# Side-chain swaps in an antibody Fv against a bacterial Dabb family protein

The target is a bacterial Dabb family protein: MITHIVFFKLVESSPEIVQAVQEMLLSMQGKIPQLLHLEVGVDLVKSDRSYDLALVTRFASLGDLQTYQLHPYHAETVVPFVKKIAKSSVTVDYENK

The starting Fv, with heavy and light chains each numbered sequentially: VH: QVQLVQSGAEVKKPGASVKVSCKAFGYTFTDYFLHWVRQAPGQGLEWVGWIMLISGVTNYAQKFQGRVTMTRDTSISTAYMELSRLRSDDTAVYYCAREDSLPEDKPYDDYWGQGTMVTVSS VL: DIQMTQSPSSVSASVGDRVTIACRASQSESLTLNWYQQRPGKAPQLLIYAASNLKSGVPSRFSGSGSGTDFTLTINSLQPEDFATYYCQQDLVMRWTFGGGTKLEIK

In silico complex, binder last:
């Protein structure tokens, strides 16, 4: 099992914009067969090191992660929207046992 | 054949409300955001706000906060904009417009409804 | 709030002329700058997105340039169908702000 985590820092983190990003990411639920787990969390601490949102996803394999990344809904709807709003993102990918 | 078809012209008295509809054709309605833009006669374009069609989350221009409500009915692929406590300076053509969210390697495109004239007069 | 200052407000020109329209944003962070054409009685239509990219089907006599806070739309060799009103529009986190418009009239 592969865990794919992305942290997003937004250009603007007003409640309405944070909610829109969270709902856009959550909208993948049920649309992408390879997506075994979907969690979107909003940061509570807001420190100098904090990002604004966390995406936690899980896949059966690295191949399924790639299929998810290339899925039309992800590539053509979710990614372009997030790119308009996110200042930066960082990612970690690791294997679960 | 993406198309946005809006409801017909409306004449209203000051203090009333108006609800304009925008029906979508030729694409998956909930995959996109919808913007509302108005234009008073002889004037420029003014952004009213957007609605995220899958969830119903909205963001309104400050000027319209408290007077505008944007909703949708996903079962009929139709969005609505309601403006309350109308004044004569709300007389305008109201447009819906689909924001296109495309990957960098595809042409960016846009789609607008035909406009709905709302006239507010005593 | 972001302000868009568009100049000039109107231009009189002849077929074949070159016209330049300016747009200035009050701030530069994370701007997407677009240009729209609006013919009388019609909805606006996108011409240029992300400052310099022509929308598919837009004639090559249209060009956009600029970055930061200063942007221009240039129309080379005006045609009769180019007499319309032009708007710059910036998109900051999905919030749209339009310039005041430039009416391009036949001389």
């Amino acid at each position: 099992m592969i865990t794919h985590i992305v942290f997003f820092k937004l250009v603007e983190s007003s409640p309405e914009i944070v909610q829109a990003v969270q709902e856009m990411l959550l909208s993948m639920q049920g649309k992408i067969p390879q997506l075994l787990h979907l969690e979107v969390g909003v940061d509570l601490v807001k420190s100098d090191r904090s990002y604004d949102l966390a995406l936690v996803t899980r896949f059966a394999s690295l191949g399924d992660l790639q299929t998810y990344q290339l899925h039309p809904y992800h590539a053509e709807t979710v990614v372009p929207f997030v790119k308009k709003i996110a200042k930066s993102s960082v990612t970690v990918d690791y294997e679960n046992k | 054949q993406v198309q946005l078809v809006q409801s017909g012209a409306e004449v209203k008295k000051p203090g009333a409300s108006v609800k304009v509809s925008c029906k979508a054709f030729g694409y998956t309605f909930t995959d996109y955001f919808l913007h509302w833009v108005r234009q008073a006669p002889g004037q420029g374009l003014e952004w009213v706000g957007w609605i995220m069609l899958i969830s119903g989350v909205t963001n309104y221009a400050q000027k319209f906060q408290g007077r505008v409500t944007m909703t949708r009915d996903t079962s009929i692929s139709t969005a609505y904009m309601e403006l309350s406590r109308l004044r004569s300076d709300d007389t305008a053509v109201y447009y819906c417009a689909r924001e296109d969210s495309l990957p960098e390697d595809k042409p960016y495109d846009d789609y607008w409804g035909q406009g709905t004239m709302v006239t507010v007069s005593s | 709030d972001i302000q868009m200052t568009q100049s000039p407000s109107s231009v009189s020109a002849s077929v074949g002329d070159r016209v330049t329209i300016a747009c200035r944003a009050s701030q530069s962070e994370s701007l997407t700058l677009n240009w729209y054409q609006q013919r009388p009685g019609k909805a606006p239509q996108l011409l240029i997105y992300a400052a310099s990219n022509l929308k598919s089907g837009v004639p090559s006599r249209f060009s956009g340039s600029g970055s930061g806070t200063d942007f221009t739309l240039t129309i080379n060799s005006l045609q009769p169908e180019d007499f319309a009103t032009y708007y710059c529009q910036q998109d900051l986190v999905m919030r749209w702000t339009f310039g005041g418009g430039t009416k391009l009239e036949i001389k």

All structures and binding effects described here are computed, and none has been measured.

## Heavy S101D

Heavy S101D ranks far worse than the starting design, which remains the reference until a variant beats it. The serine, in CDR-H3, rests against target P80. The aspartate variant has no reliable pose, but placing a charge beside a nonpolar proline ring is plausibly costly.

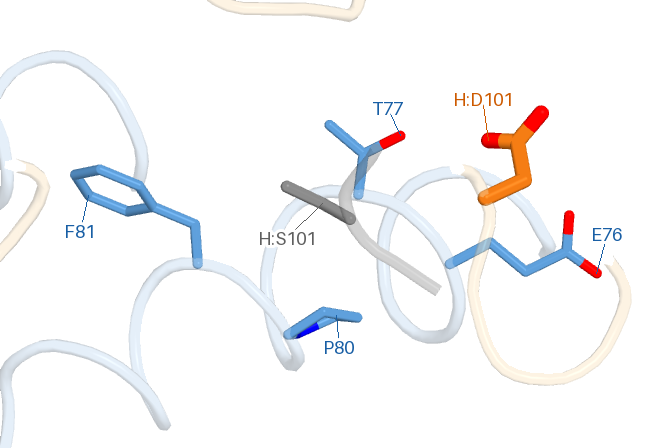
Heavy S101D laid onto the reference pose, with the old side chain gray, the new one orange and target E76, T77, P80 and F81 blue. Here and below, any dashes link polar atoms that lie close in one sampled model; the description keeps to bonds found in a majority of the models.

## Heavy V57H and light V93Y

Together, heavy V57H and light V93Y give a large predicted loss. Heavy V57 in CDR-H2 touches target Q19, A20 and E23, while light V93 in CDR-L3 meets target V11, E12 and I85. Rings may be too bulky where these valines sit, but the pose is uncertain and neither swap can be blamed alone.

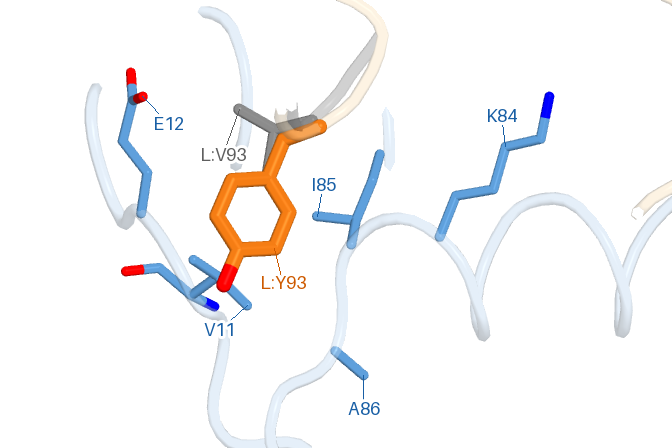
Light V93Y laid onto the reference pose near target V11, E12 and I85.

## Light V93N

Light V93N is predicted to impair binding. The asparagine cannot be placed with confidence, though its polar amide probably suits nonpolar target V11 and I85 less well than valine does.

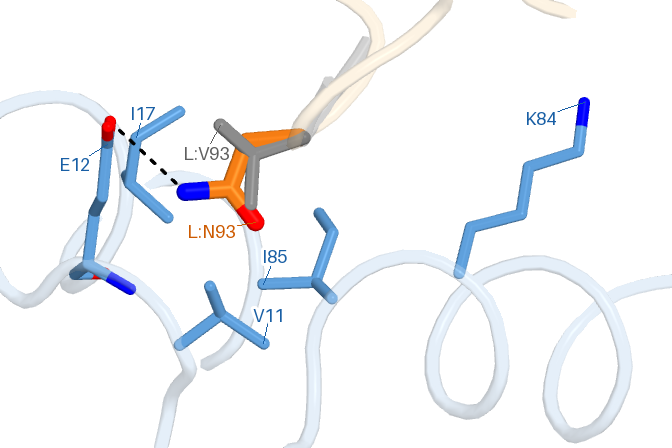
Light V93N with target V11, E12, I17 and I85.

## Light S30Y

Light S30Y ranks better and becomes the reference. In CDR-L1, the serine reaches only target V11, whereas tyrosine also lies against target K87. A lysine has a long hydrocarbon stem, so it can offer an aromatic ring useful surface despite its charged tip.

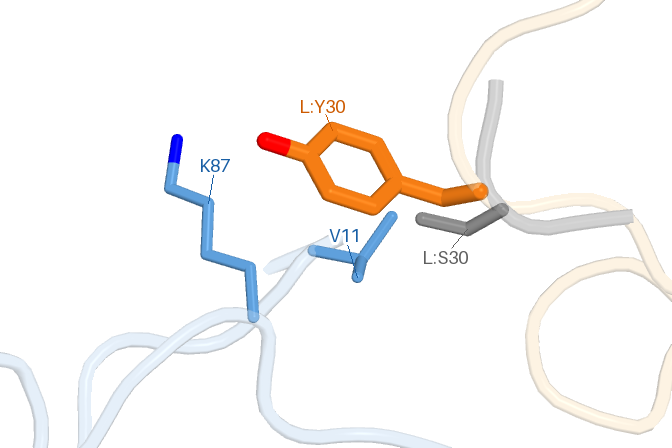
Light S30Y with target V11 and K87.

## Heavy S101F

Heavy S101F brings a large predicted gain and joins light Y30 in the reference. In the preceding model, serine only grazes target E76, T77 and P80. Phenylalanine settles against target P80 and F81, and covering this nonpolar patch likely outweighs the lost contact between light V93 and target I17.

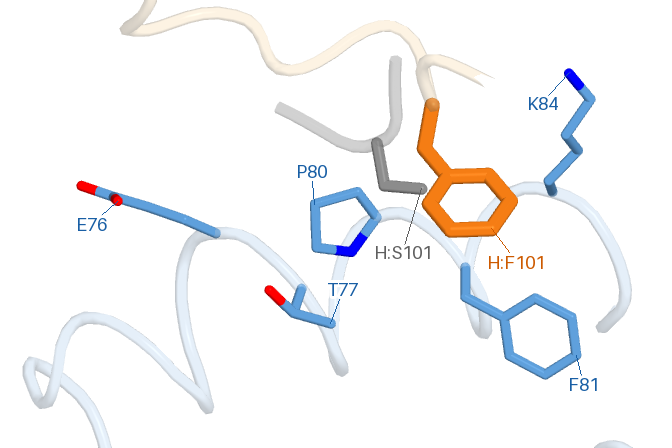
Heavy S101F with target E76, T77, P80 and F81.

## Light Y30Q

With light Y30Q, the design ranks worse. Glutamine still touches target V11 but gives up target K87, which supports the idea that the tyrosine helps by spanning both.

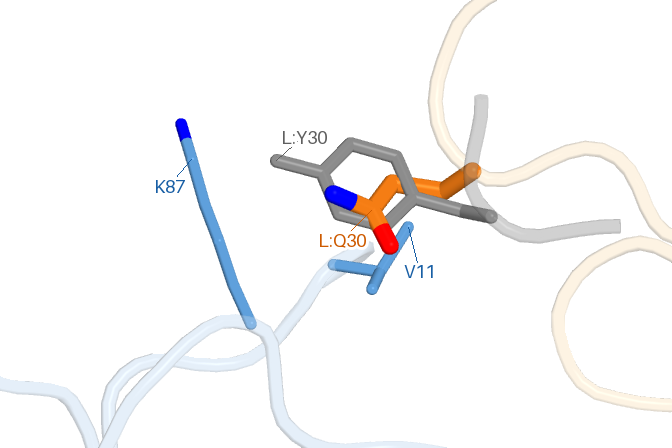
Light Y30Q beside target V11 and K87.

## Light D91R

Light D91R is predicted to impair binding severely. The CDR-L3 aspartate forms a salt bridge with target K84, while arginine finds no lasting partner. Reversing the charge probably turns attraction into repulsion. Other contacts shift too, with heavy F101 losing its hold on target P80.

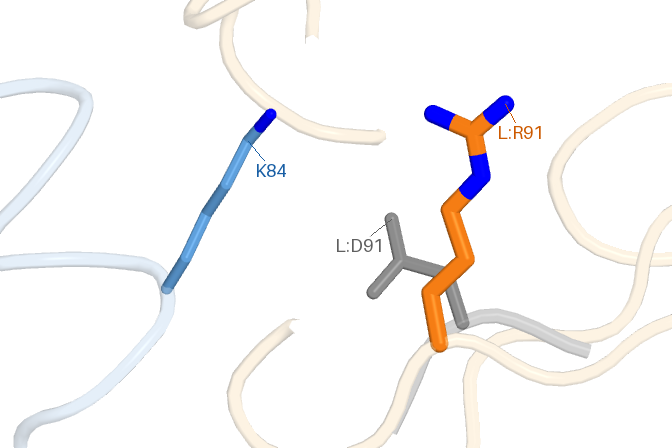
Light D91R with target K84.

## Heavy T58H

Heavy T58H leaves the ranking about level and is not kept. Both side chains merely brush target E16, so this CDR-H2 position seems peripheral. A new contact between heavy P103 and target P80 brings no evident benefit.

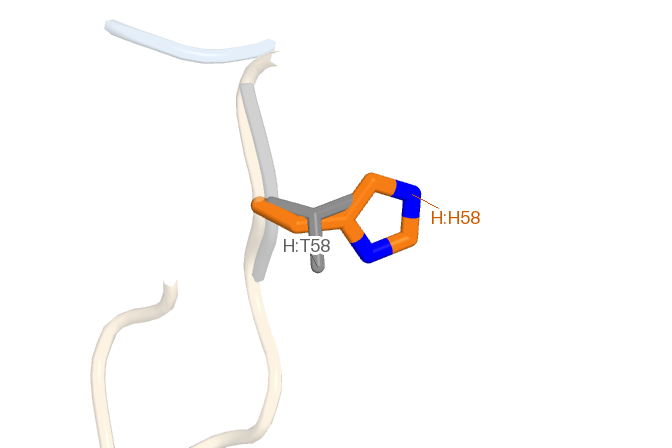
Heavy T58H, with no target residue near enough to draw.

## Light M94L

A predicted loss follows from light M94L. The CDR-L3 methionine touches target F81, K84 and I85, and leucine keeps only the last two. Both are hydrophobic, but the shorter, branched leucine apparently cannot reach the ring. Among other shifts, heavy F33 loses target M24.

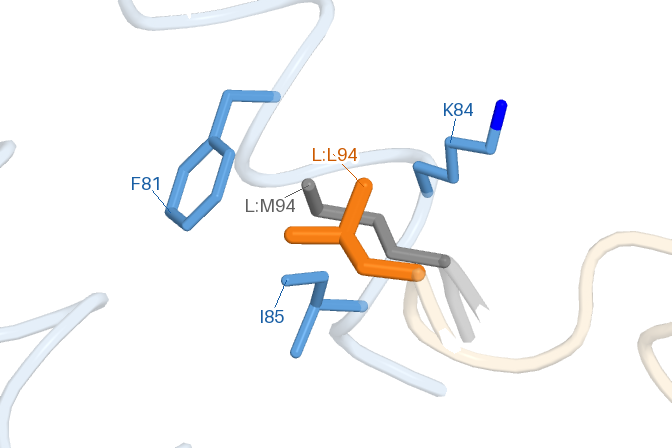
Light M94L with target F81, K84 and I85.

## Heavy Y108A and light L92Y

The pair heavy Y108A and light L92Y is predicted to improve binding, and both enter the reference. Heavy position 108, in CDR-H3, makes no stable target contact before or after. In CDR-L3, light Y92 reaches target V11, where leucine had no consistent partner.

Elsewhere, heavy F101 gains a backbone hydrogen bond to target K84, while heavy K106 loses its salt bridge to target E76 and light M94 leaves target I85. The new tyrosine contact is a tempting explanation, but this variant cannot separate the two swaps.

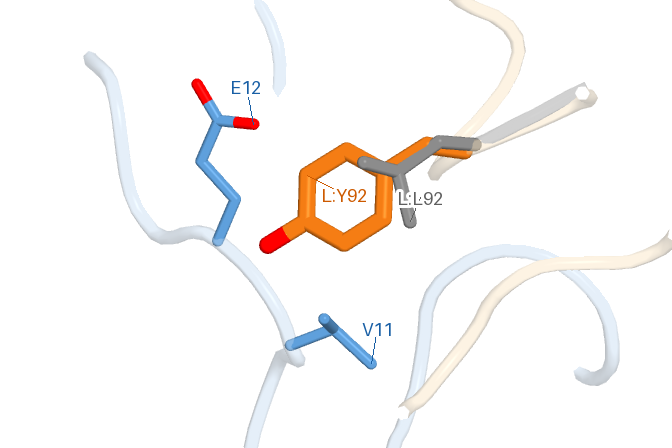
Light L92Y with target V11 and E12.

## Heavy I54E

Heavy I54E ranks worse. The CDR-H2 isoleucine only skims target S27, K31 and Y73, whereas glutamate presses on target S27 and forms a salt bridge with target K31. These contacts do not explain the loss. Possibly the bridge fails to repay the cost of stripping water from the carboxylate.

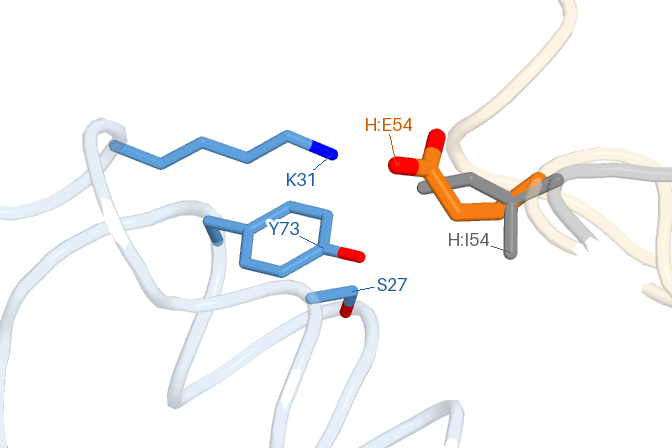
Heavy I54E with target S27, K31 and Y73.

## Heavy F101Y

Predicted binding is essentially unchanged by heavy F101Y, so phenylalanine stays. Tyrosine covers the same target residues, P80, F81 and K84, and retains the backbone hydrogen bond. The ring seems to be what matters, with the hydroxyl simply tolerated.

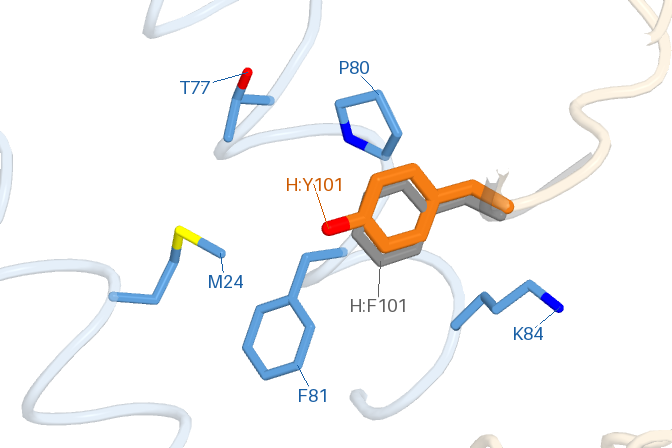
Heavy F101Y with target M24, P80, F81 and K84.

## Heavy F101D

Heavy F101D produces a large predicted loss. The ring's contacts with target P80, F81 and K84 disappear along with the hydrogen bond, leaving only a glancing touch on target E76. Aspartate also fares badly against serine here, suggesting that its charge hurts beyond the loss of bulk.

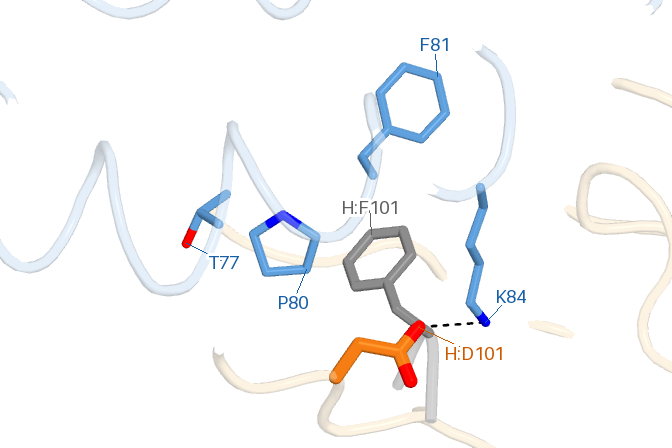
Heavy F101D with target T77, P80, F81 and K84.

## Heavy V57I

Heavy V57I ranks about the same and is not carried forward. Isoleucine keeps valine's contacts with target Q19 and A20 and adds target E23. There appears to be room for an extra carbon, but little reward for it.

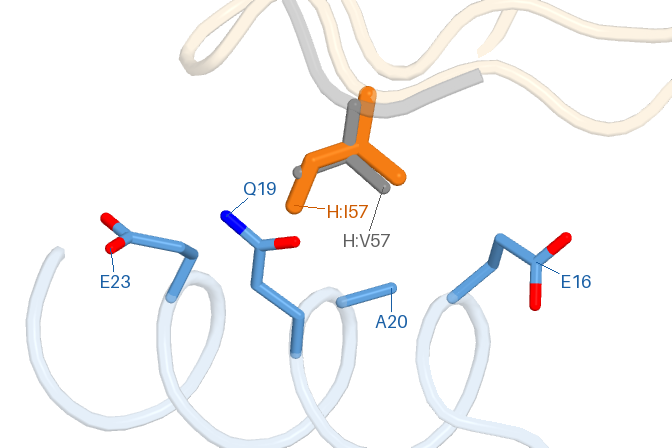
Heavy V57I with target Q19, A20 and E23.

## Light Y92A

Light Y92A is predicted to impair binding, as a swap made on its own. Alanine loses the tyrosine's contact with target V11. This suggests that the ring contributes, though it leaves open what heavy Y108A adds.

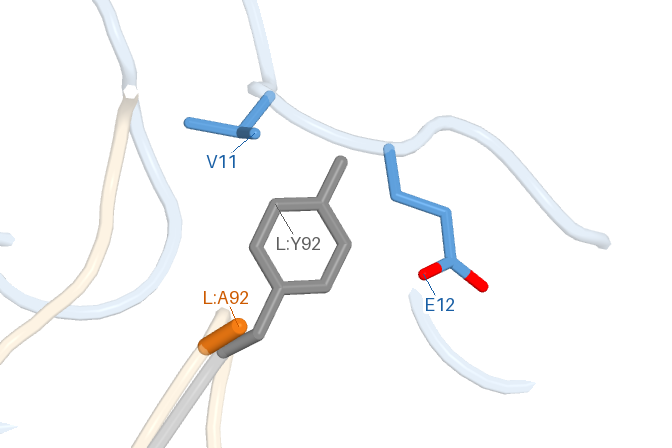
Light Y92A beside target V11 and E12.

## Heavy D31L

The heavy D31L variant ranks worse. In CDR-H1, leucine preserves the contact with target Y73 but cannot replace the aspartate's salt bridge to target K31. That bridge likely matters, since the loss comes even as light R95 regains its own bridge to target E12.

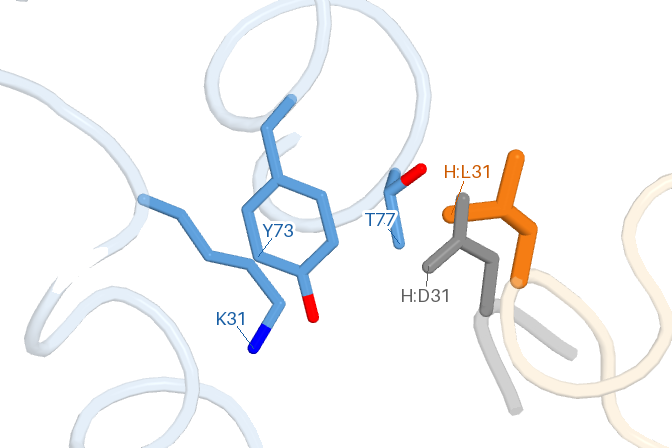
Heavy D31L with target K31, Y73 and T77.

## Light S30Y and L92Y with heavy S101F and Y108A

The best design carries these four swaps, ranks far better than the start and has a confidently predicted interface.

Its sequence is: VH: QVQLVQSGAEVKKPGASVKVSCKAFGYTFTDYFLHWVRQAPGQGLEWVGWIMLISGVTNYAQKFQGRVTMTRDTSISTAYMELSRLRSDDTAVYYCAREDFLPEDKPADDYWGQGTMVTVSS VL: DIQMTQSPSSVSASVGDRVTIACRASQSEYLTLNWYQQRPGKAPQLLIYAASNLKSGVPSRFSGSGSGTDFTLTINSLQPEDFATYYCQQDYVMRWTFGGGTKLEIK

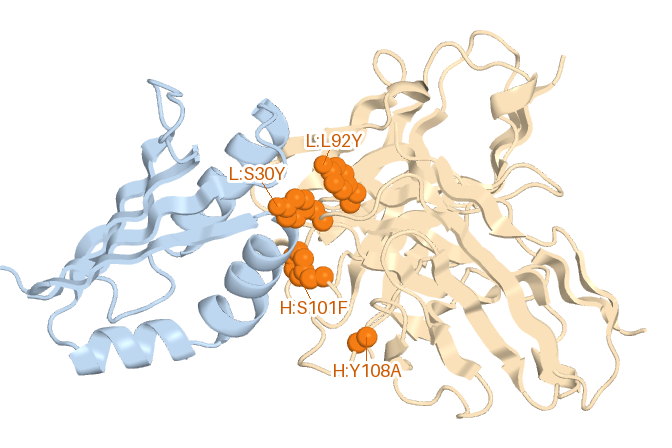
The whole final complex, with the target pale blue, the binder pale orange and side chains that differ from the start as orange spheres.

## What this target wants from a binder

The predictions favor nonpolar cover over the target helix bearing P80 and F81: phenylalanine or tyrosine at heavy 101, and methionine over leucine at light 94. Around target V11, they favor tyrosines at light 30 and 92 and valine over asparagine at light 93. Heavy F33 and M52 cover target M24 in the model, though neither is varied.

Aspartates are favored at light 91, facing target K84, and at heavy 31, facing target K31. A modelled salt bridge is no guarantee of a gain, however, as heavy I54E shows. Heavy 57 accepts valine or isoleucine, and heavy 58 threonine or histidine.

The predictions argue most strongly against aspartate at heavy 101, arginine at light 91, and the combination of histidine at heavy 57 with tyrosine at light 93.